Biochemist: The target is UPF0223 protein BCAH187_A4080 from Bacillus cereus: MEYQYPLDYDWSNEEMVTIVKFYEAIEKAYEKGIVREELMGLYRRFKEIVPSKAEEKKIDKEFQEVSGYSIYRAIQKAKEIEEEKLVKM

The starting antibody Fv, numbered sequentially along each chain, is: VH: EVQLVQSGAEVKKPGASVKVSCKASGYTSRYSVPHWVRQAPGQGLEWIGYIFPGVRLITYARKFQGRVTMTADTSTSTVYMELSSLRSEDTAVYYCARFDLDPDDLKIYWGQGTLVTVSS VL: DVQVTQSPSSLSASVGDRVTITCRSSQSHYRILGRFSGSWYLHKPGKAPQLLIYEASNRASGVPDRFSGSGSGTDFTLTISSLQPEDFATYYCQQQYGQLYTFGQGTKVEIK

Structural biologist: Every structure and effect here rests on a computed prediction of the interface, not on measurement.

Biochemist: The first candidate has heavy-chain Arg30 to Thr, heavy-chain Pro103 to Gly and light-chain Gln96 to Glu. It binds about as well as the parent sequence: true or false?

Structural biologist: True, as predicted, so the start remains the parent sequence. Neither antibody is placed reliably on the target, which leaves no contacts to interpret.

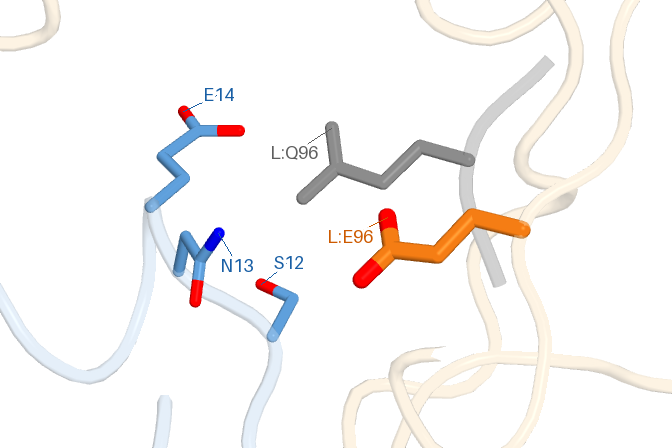
Light-chain Gln96 to Glu, with the old side chain gray, the new one orange, and target Ser12, Asn13 and Glu14 blue. Dashes in these pictures mark polar contacts in a single prediction; only those that persist from model to model count as bonds in the text.

Biochemist: Does combining light-chain Arg35 to Tyr, Phe36 to Arg and Gln96 to Glu raise binding?

Structural biologist: No, it lowers predicted binding. These CDR-L1 and CDR-L3 edits are dropped, and the pose is too uncertain to explain the loss.

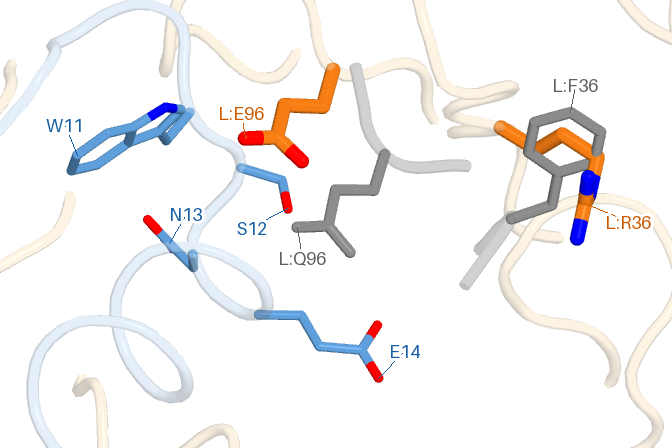
Light-chain Gln96 to Glu and Phe36 to Arg, with target Trp11, Ser12, Asn13 and Glu14.

Biochemist: How would heavy-chain Arg56 to Tyr with light-chain Ile32 to Phe change engagement?

Structural biologist: Modelled engagement is about unchanged. Aromatic rings in CDR-H2 and CDR-L1 leave the pose unsettled, and neither is kept.

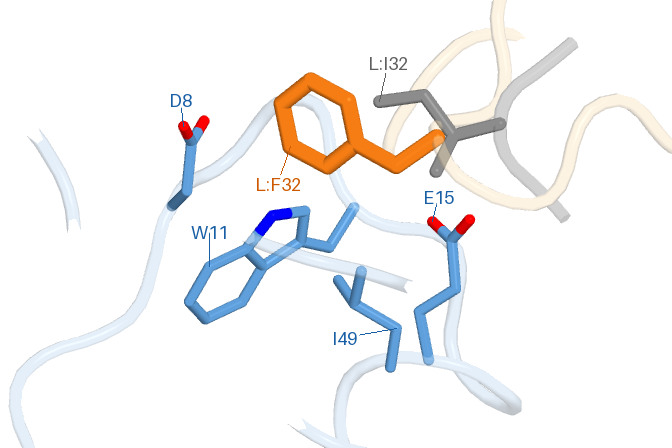
Light-chain Ile32 to Phe, the old binder overlaid on the new pose, with target Asp8, Trp11, Glu15 and Ile49.

Biochemist: Suppose heavy-chain Val33 to Ala were present. Would the binder be poorer?

Structural biologist: No, it is predicted to be about as good. Trimming this CDR-H1 side chain gives no dependable pose, and valine stays.

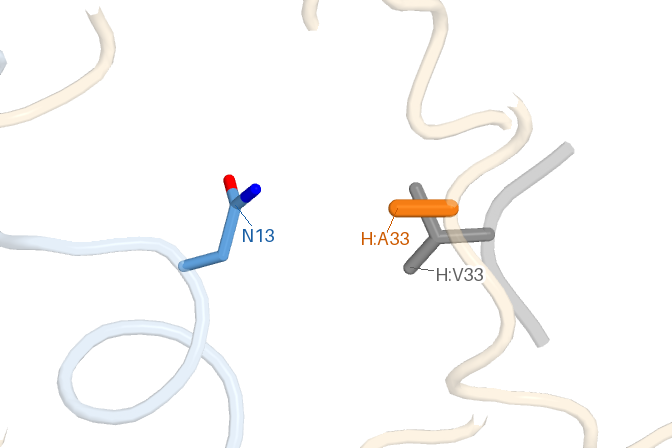
Heavy-chain Val33 to Ala, with target Asn13.

Biochemist: True or false: heavy-chain Arg30 to Thr, with light-chain Ile32 to Pro and Gln96 to Glu, leaves binding about equal.

Structural biologist: True, in the prediction. The antibody's placement remains uncertain, and the parent sequence stands.

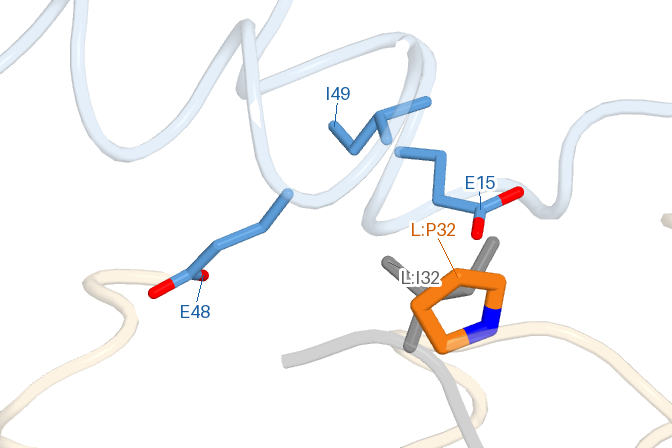
Light-chain Ile32 to Pro, with target Glu15, Glu48 and Ile49.

Biochemist: Say whether heavy-chain Gly54 to Arg, heavy-chain Phe99 to Leu and light-chain Glu55 to Arg together raise binding.

Structural biologist: They do, by a large predicted margin, and all three enter the parent sequence. A defined pose emerges. Heavy-chain Arg54 in CDR-H2 hydrogen-bonds to target Tyr5, lies against Val20 and forms a salt bridge with Glu24. Light-chain Arg55 in CDR-L2 pairs with target Glu14, while heavy-chain Leu99 in CDR-H3 makes no consistent contact. Positive charge probably suits this acidic surface, though the edits share the credit.

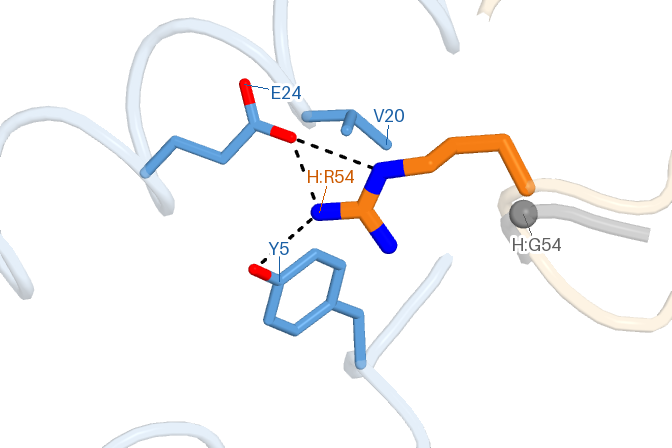
Heavy-chain Gly54 to Arg, with target Tyr5, Val20 and Glu24.

Biochemist: How would light-chain Ile32 to Pro, on its own, change engagement now?

Structural biologist: It slightly strengthens predicted engagement and is kept. Isoleucine only grazes target Glu15, and proline grazes Glu15 and Glu48. Its neighbours gain more: light-chain Arg31 forms a salt bridge with target Glu15, and light-chain Leu33 meets target Thr18. Proline's restricted backbone may help position CDR-L1.

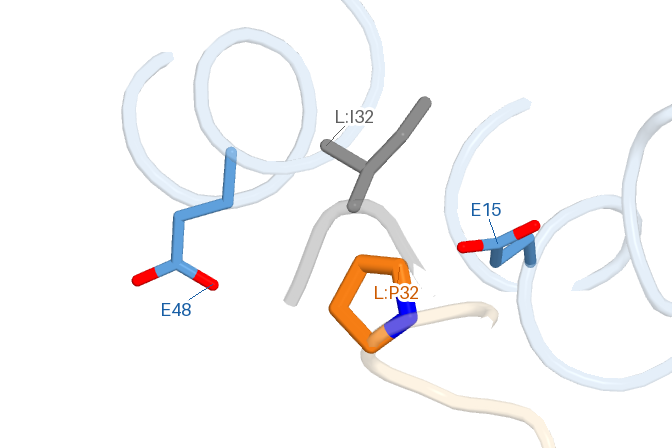
Light-chain Ile32 to Pro, the old binder overlaid on the new pose, with target Glu15 and Glu48.

Biochemist: Suppose heavy-chain Val33 to Ile and light-chain Gly98 to Lys were added. Would binding suffer?

Structural biologist: No, it is predicted to improve, and both carry forward. The longer isoleucine rests against target Asn13, which valine hardly reaches. In CDR-L3, glycine only skims target Asp10, Trp11 and Ser12, whereas lysine lies along Asp10 and forms a salt bridge with it. Either edit could account for the gain, which comes despite losing the contact with target Thr18.

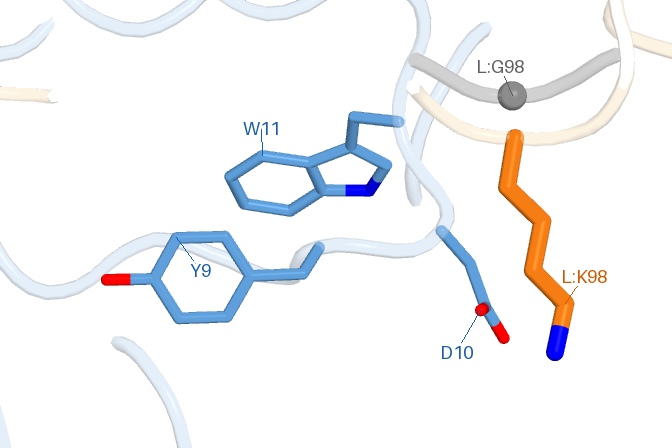
Light-chain Gly98 to Lys, with target Tyr9, Asp10 and Trp11.

Biochemist: A candidate with light-chain Lys98 to Tyr binds about as well as the parent sequence. True or false?

Structural biologist: False; predicted binding is worse, so lysine stays. Tyrosine still touches target Asp10 but cannot pair with its charge. Heavy-chain His35 also loses its hydrogen bond to target Asn13, and heavy-chain Leu101 its contact with target Glu14, so the cost may extend beyond the salt bridge.

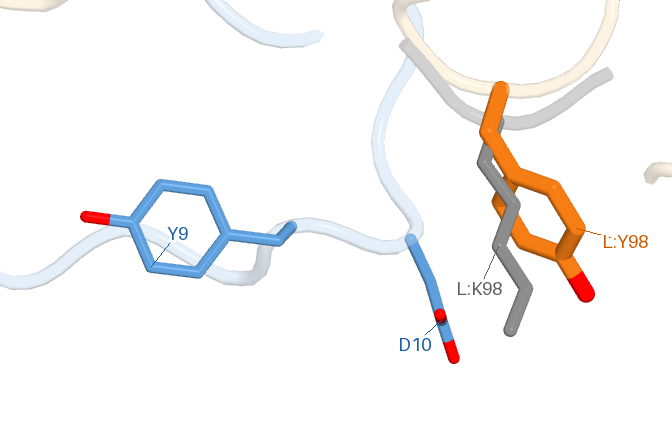
Light-chain Lys98 to Tyr, with target Tyr9 and Asp10.

Biochemist: Does heavy-chain Arg54 to Asn raise binding?

Structural biologist: No, predicted binding falls sharply, and arginine is retained. Arginine engages target Tyr5, Val20 and Glu24, while the short, neutral asparagine merely brushes Glu24. New CDR-H3 contacts with target Lys21 do not compensate. This isolated edit suggests that reach and charge matter here, letting one side chain link the target's N-terminal loop and helix.

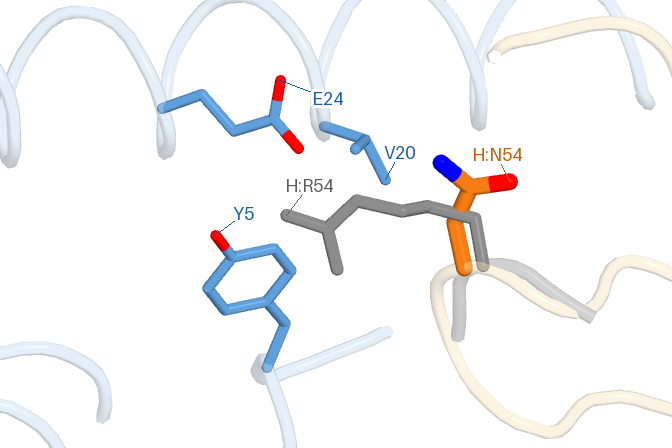
Heavy-chain Arg54 to Asn, with target Tyr5, Val20 and Glu24.

Biochemist: What would heavy-chain Arg56 to Gly with light-chain Gln96 to Glu do to engagement?

Structural biologist: Computed engagement stays about level, and neither is adopted. Target Gln4 loses its hydrogen bonds to heavy-chain Arg56 and Val55, which suggests they are dispensable or offset by new contacts elsewhere. Light-chain residue 96 sits against target Ser12 as either amide or acid.

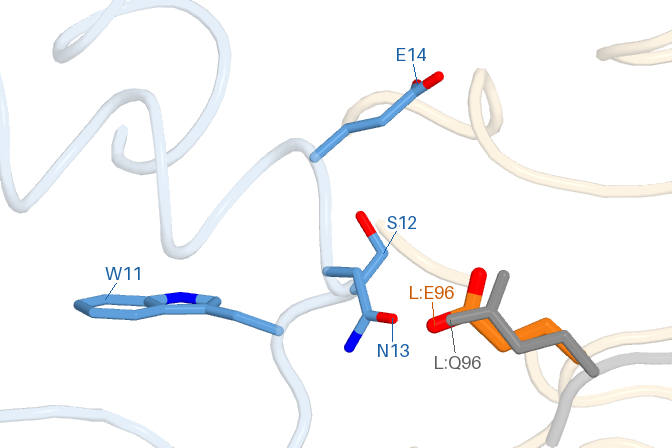
Light-chain Gln96 to Glu, with target Trp11, Ser12, Asn13 and Glu14.

Biochemist: With heavy-chain Leu57 to Glu and light-chain Gln96 to Glu, would this be a poorer binder?

Structural biologist: No, it is expected to be about as good, and the parent sequence stays. Heavy-chain residue 57 in CDR-H2 trades target Tyr9 and Met16 for Leu7, while heavy-chain Tyr50 takes up target Met16. Light-chain Glu96 adds a hydrogen bond to the backbone of target Asn13, but light-chain Lys98 loses its salt bridge. Gains and losses may cancel.

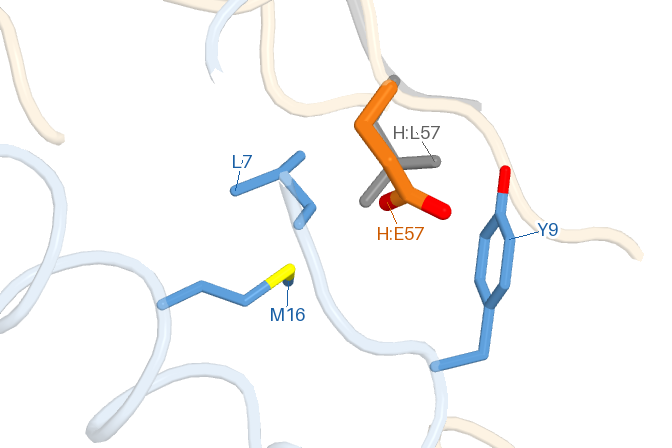
Heavy-chain Leu57 to Glu, with target Leu7, Tyr9 and Met16.

Biochemist: Light-chain Pro32 to Asn leaves binding about equal. True or false?

Structural biologist: True, as modelled, so proline remains. Both sit at the fringe, proline near target Glu15 and Glu48, asparagine near Ser12 and Glu15. Light-chain Arg31 loses its salt bridge to target Glu15 while light-chain Arg35 gains one to target Glu14, plausibly an even exchange.

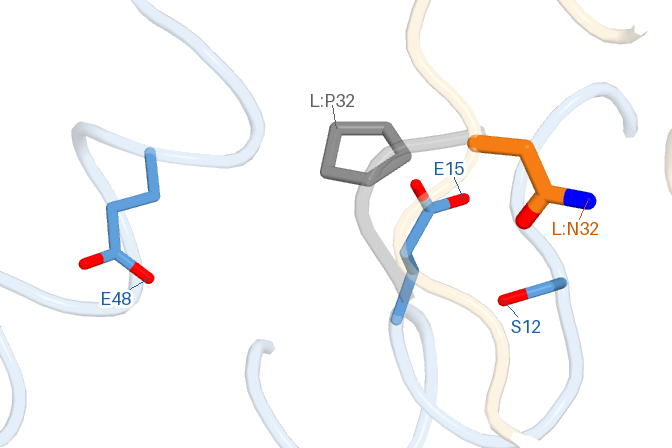
Light-chain Pro32 to Asn, with target Ser12, Glu15 and Glu48.

Biochemist: Say whether heavy-chain Arg56 to Gly with light-chain Leu33 to Ser raises binding.

Structural biologist: It doesn't; predicted binding is flat, and neither is kept. Leucine lies against target Glu15 and Ile49, with backbone hydrogen bonds to Ser12 and Glu15. Serine still touches Ile49 and hydrogen-bonds to Glu15, so a bulky hydrophobic group seems optional. The bonds to target Gln4 and the salt bridge to Asp10 disappear without evident net cost.

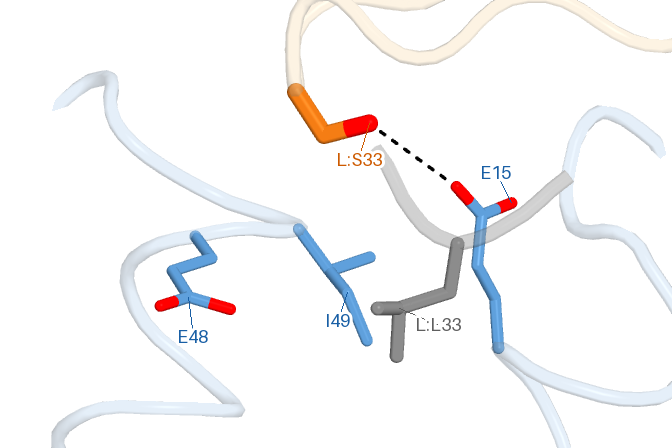
Light-chain Leu33 to Ser, the old binder overlaid on the new pose, with target Glu15, Glu48 and Ile49.

Biochemist: How would heavy-chain Tyr31 to Arg change engagement?

Structural biologist: It leaves predicted engagement about the same, so tyrosine stays in CDR-H1. Both side chains stretch along the target helix over Val17, Val20 and Lys21. Arginine turns the hydrogen bond with target Glu24 into a salt bridge, but brings positive charge close to Lys21, which may offset the benefit.

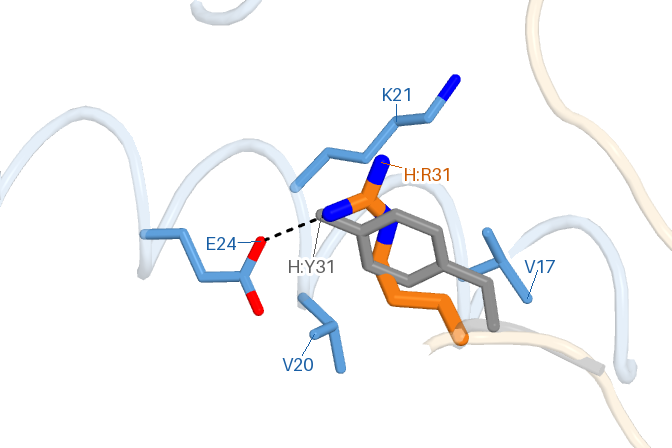
Heavy-chain Tyr31 to Arg, with target Val17, Val20, Lys21 and Glu24.

Biochemist: Suppose heavy-chain Leu57 to Glu came with light-chain Arg31 to Ala and Leu33 to Ser. Would binding be poorer?

Structural biologist: No, it is computed to be about as good, and none carries forward. The glutamate again exchanges target Tyr9 and Met16 for Leu7. Alanine gives up the salt bridge to target Glu15, while serine settles against target Glu48 and Ile49, bonding backbone to backbone with Glu48. CDR-L1 appears to have several comparable ways to sit.

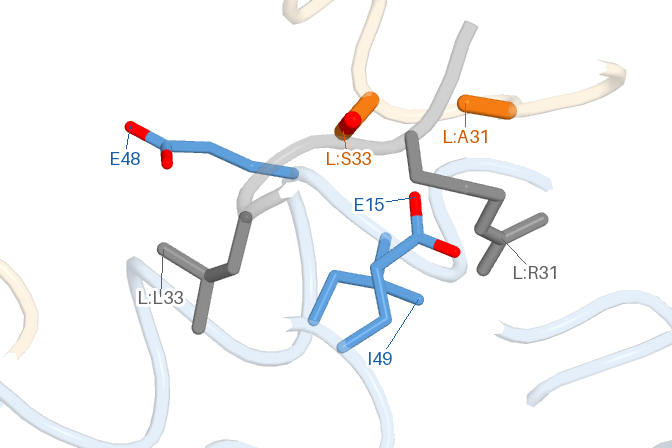
Light-chain Leu33 to Ser and Arg31 to Ala, the old binder overlaid on the new pose, with target Glu15, Glu48 and Ile49.

Biochemist: True or false: a candidate with heavy-chain Val55 to Leu, plus light-chain Pro32 to Lys and Gln99 to Lys, roughly matches the parent sequence.

Structural biologist: False; predicted binding is far worse, and all three are dropped. Leucine keeps valine's contacts and adds target Tyr5, Met16 and Val20, but heavy-chain Tyr31, His35 and Phe52 lose their hold on target Val20, Asn13 and Val17, respectively. Light-chain Lys32 finds no steady partner. Light-chain Lys99 hydrogen-bonds to the target backbone at Asp8, Tyr9 and Trp11, but lacks glutamine's packing against Tyr9 and Met16. A disturbed fit along the helix may be responsible, though no single edit can be blamed.

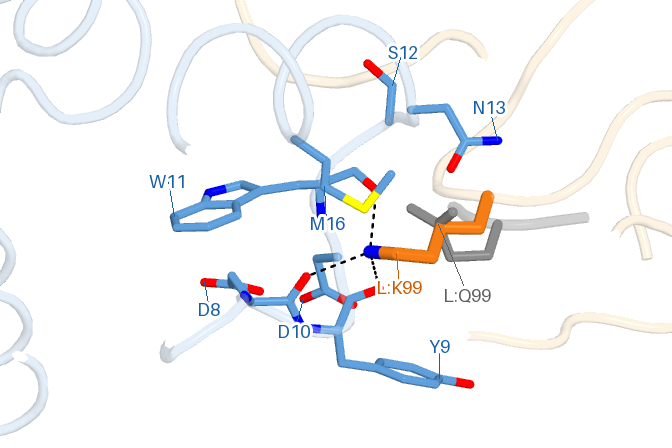
Light-chain Gln99 to Lys, with target Asp8 through Asn13 and Met16.

Biochemist: Which sequence is best overall?

Structural biologist: The one carrying heavy-chain Val33 to Ile, Gly54 to Arg and Phe99 to Leu, with light-chain Ile32 to Pro, Glu55 to Arg and Gly98 to Lys. It has a confidently modelled interface and is predicted to bind far better than the start: VH: EVQLVQSGAEVKKPGASVKVSCKASGYTSRYSIPHWVRQAPGQGLEWIGYIFPRVRLITYARKFQGRVTMTADTSTSTVYMELSSLRSEDTAVYYCARLDLDPDDLKIYWGQGTLVTVSS VL: DVQVTQSPSSLSASVGDRVTITCRSSQSHYRPLGRFSGSWYLHKPGKAPQLLIYRASNRASGVPDRFSGSGSGTDFTLTISSLQPEDFATYYCQQQYKQLYTFGQGTKVEIK

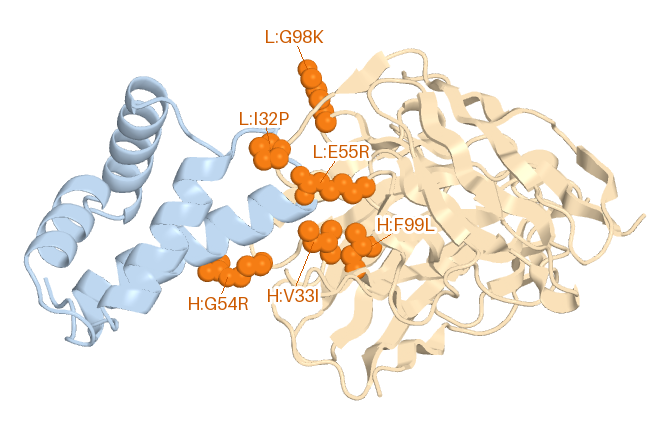
The whole final complex, with the target pale blue, the binder pale orange and side chains that differ from the start as orange spheres.

Biochemist: What does this target want from a binder?

Structural biologist: The predictions favor positive side chains facing its acids, above all a long one at heavy-chain 54, where arginine spans target Tyr5, Val20 and Glu24. They also favor lysine at light-chain 98, opposite target Asp10, although some candidates lose that salt bridge without penalty.

Along the target helix, aromatic and aliphatic side chains at heavy-chain Tyr31, Phe52 and Leu101 cover target Met16, Val17 and Val20. Target Asn13 rests against heavy-chain Ile33 and hydrogen-bonds with heavy-chain His35, heavy-chain Tyr50 and light-chain Tyr101. Heavy-chain 56 and 57 and light-chain 31 to 33 accept several substitutions, with a slight preference for proline over isoleucine at light-chain 32.

The predictions argue against a short, neutral residue at heavy-chain 54, tyrosine at light-chain 98, and heavy-chain Leu55 combined with light-chain Lys32 and Lys99. They favor preserving the fit along the target helix, from Asn13 to Glu24, over adding contacts at its expense.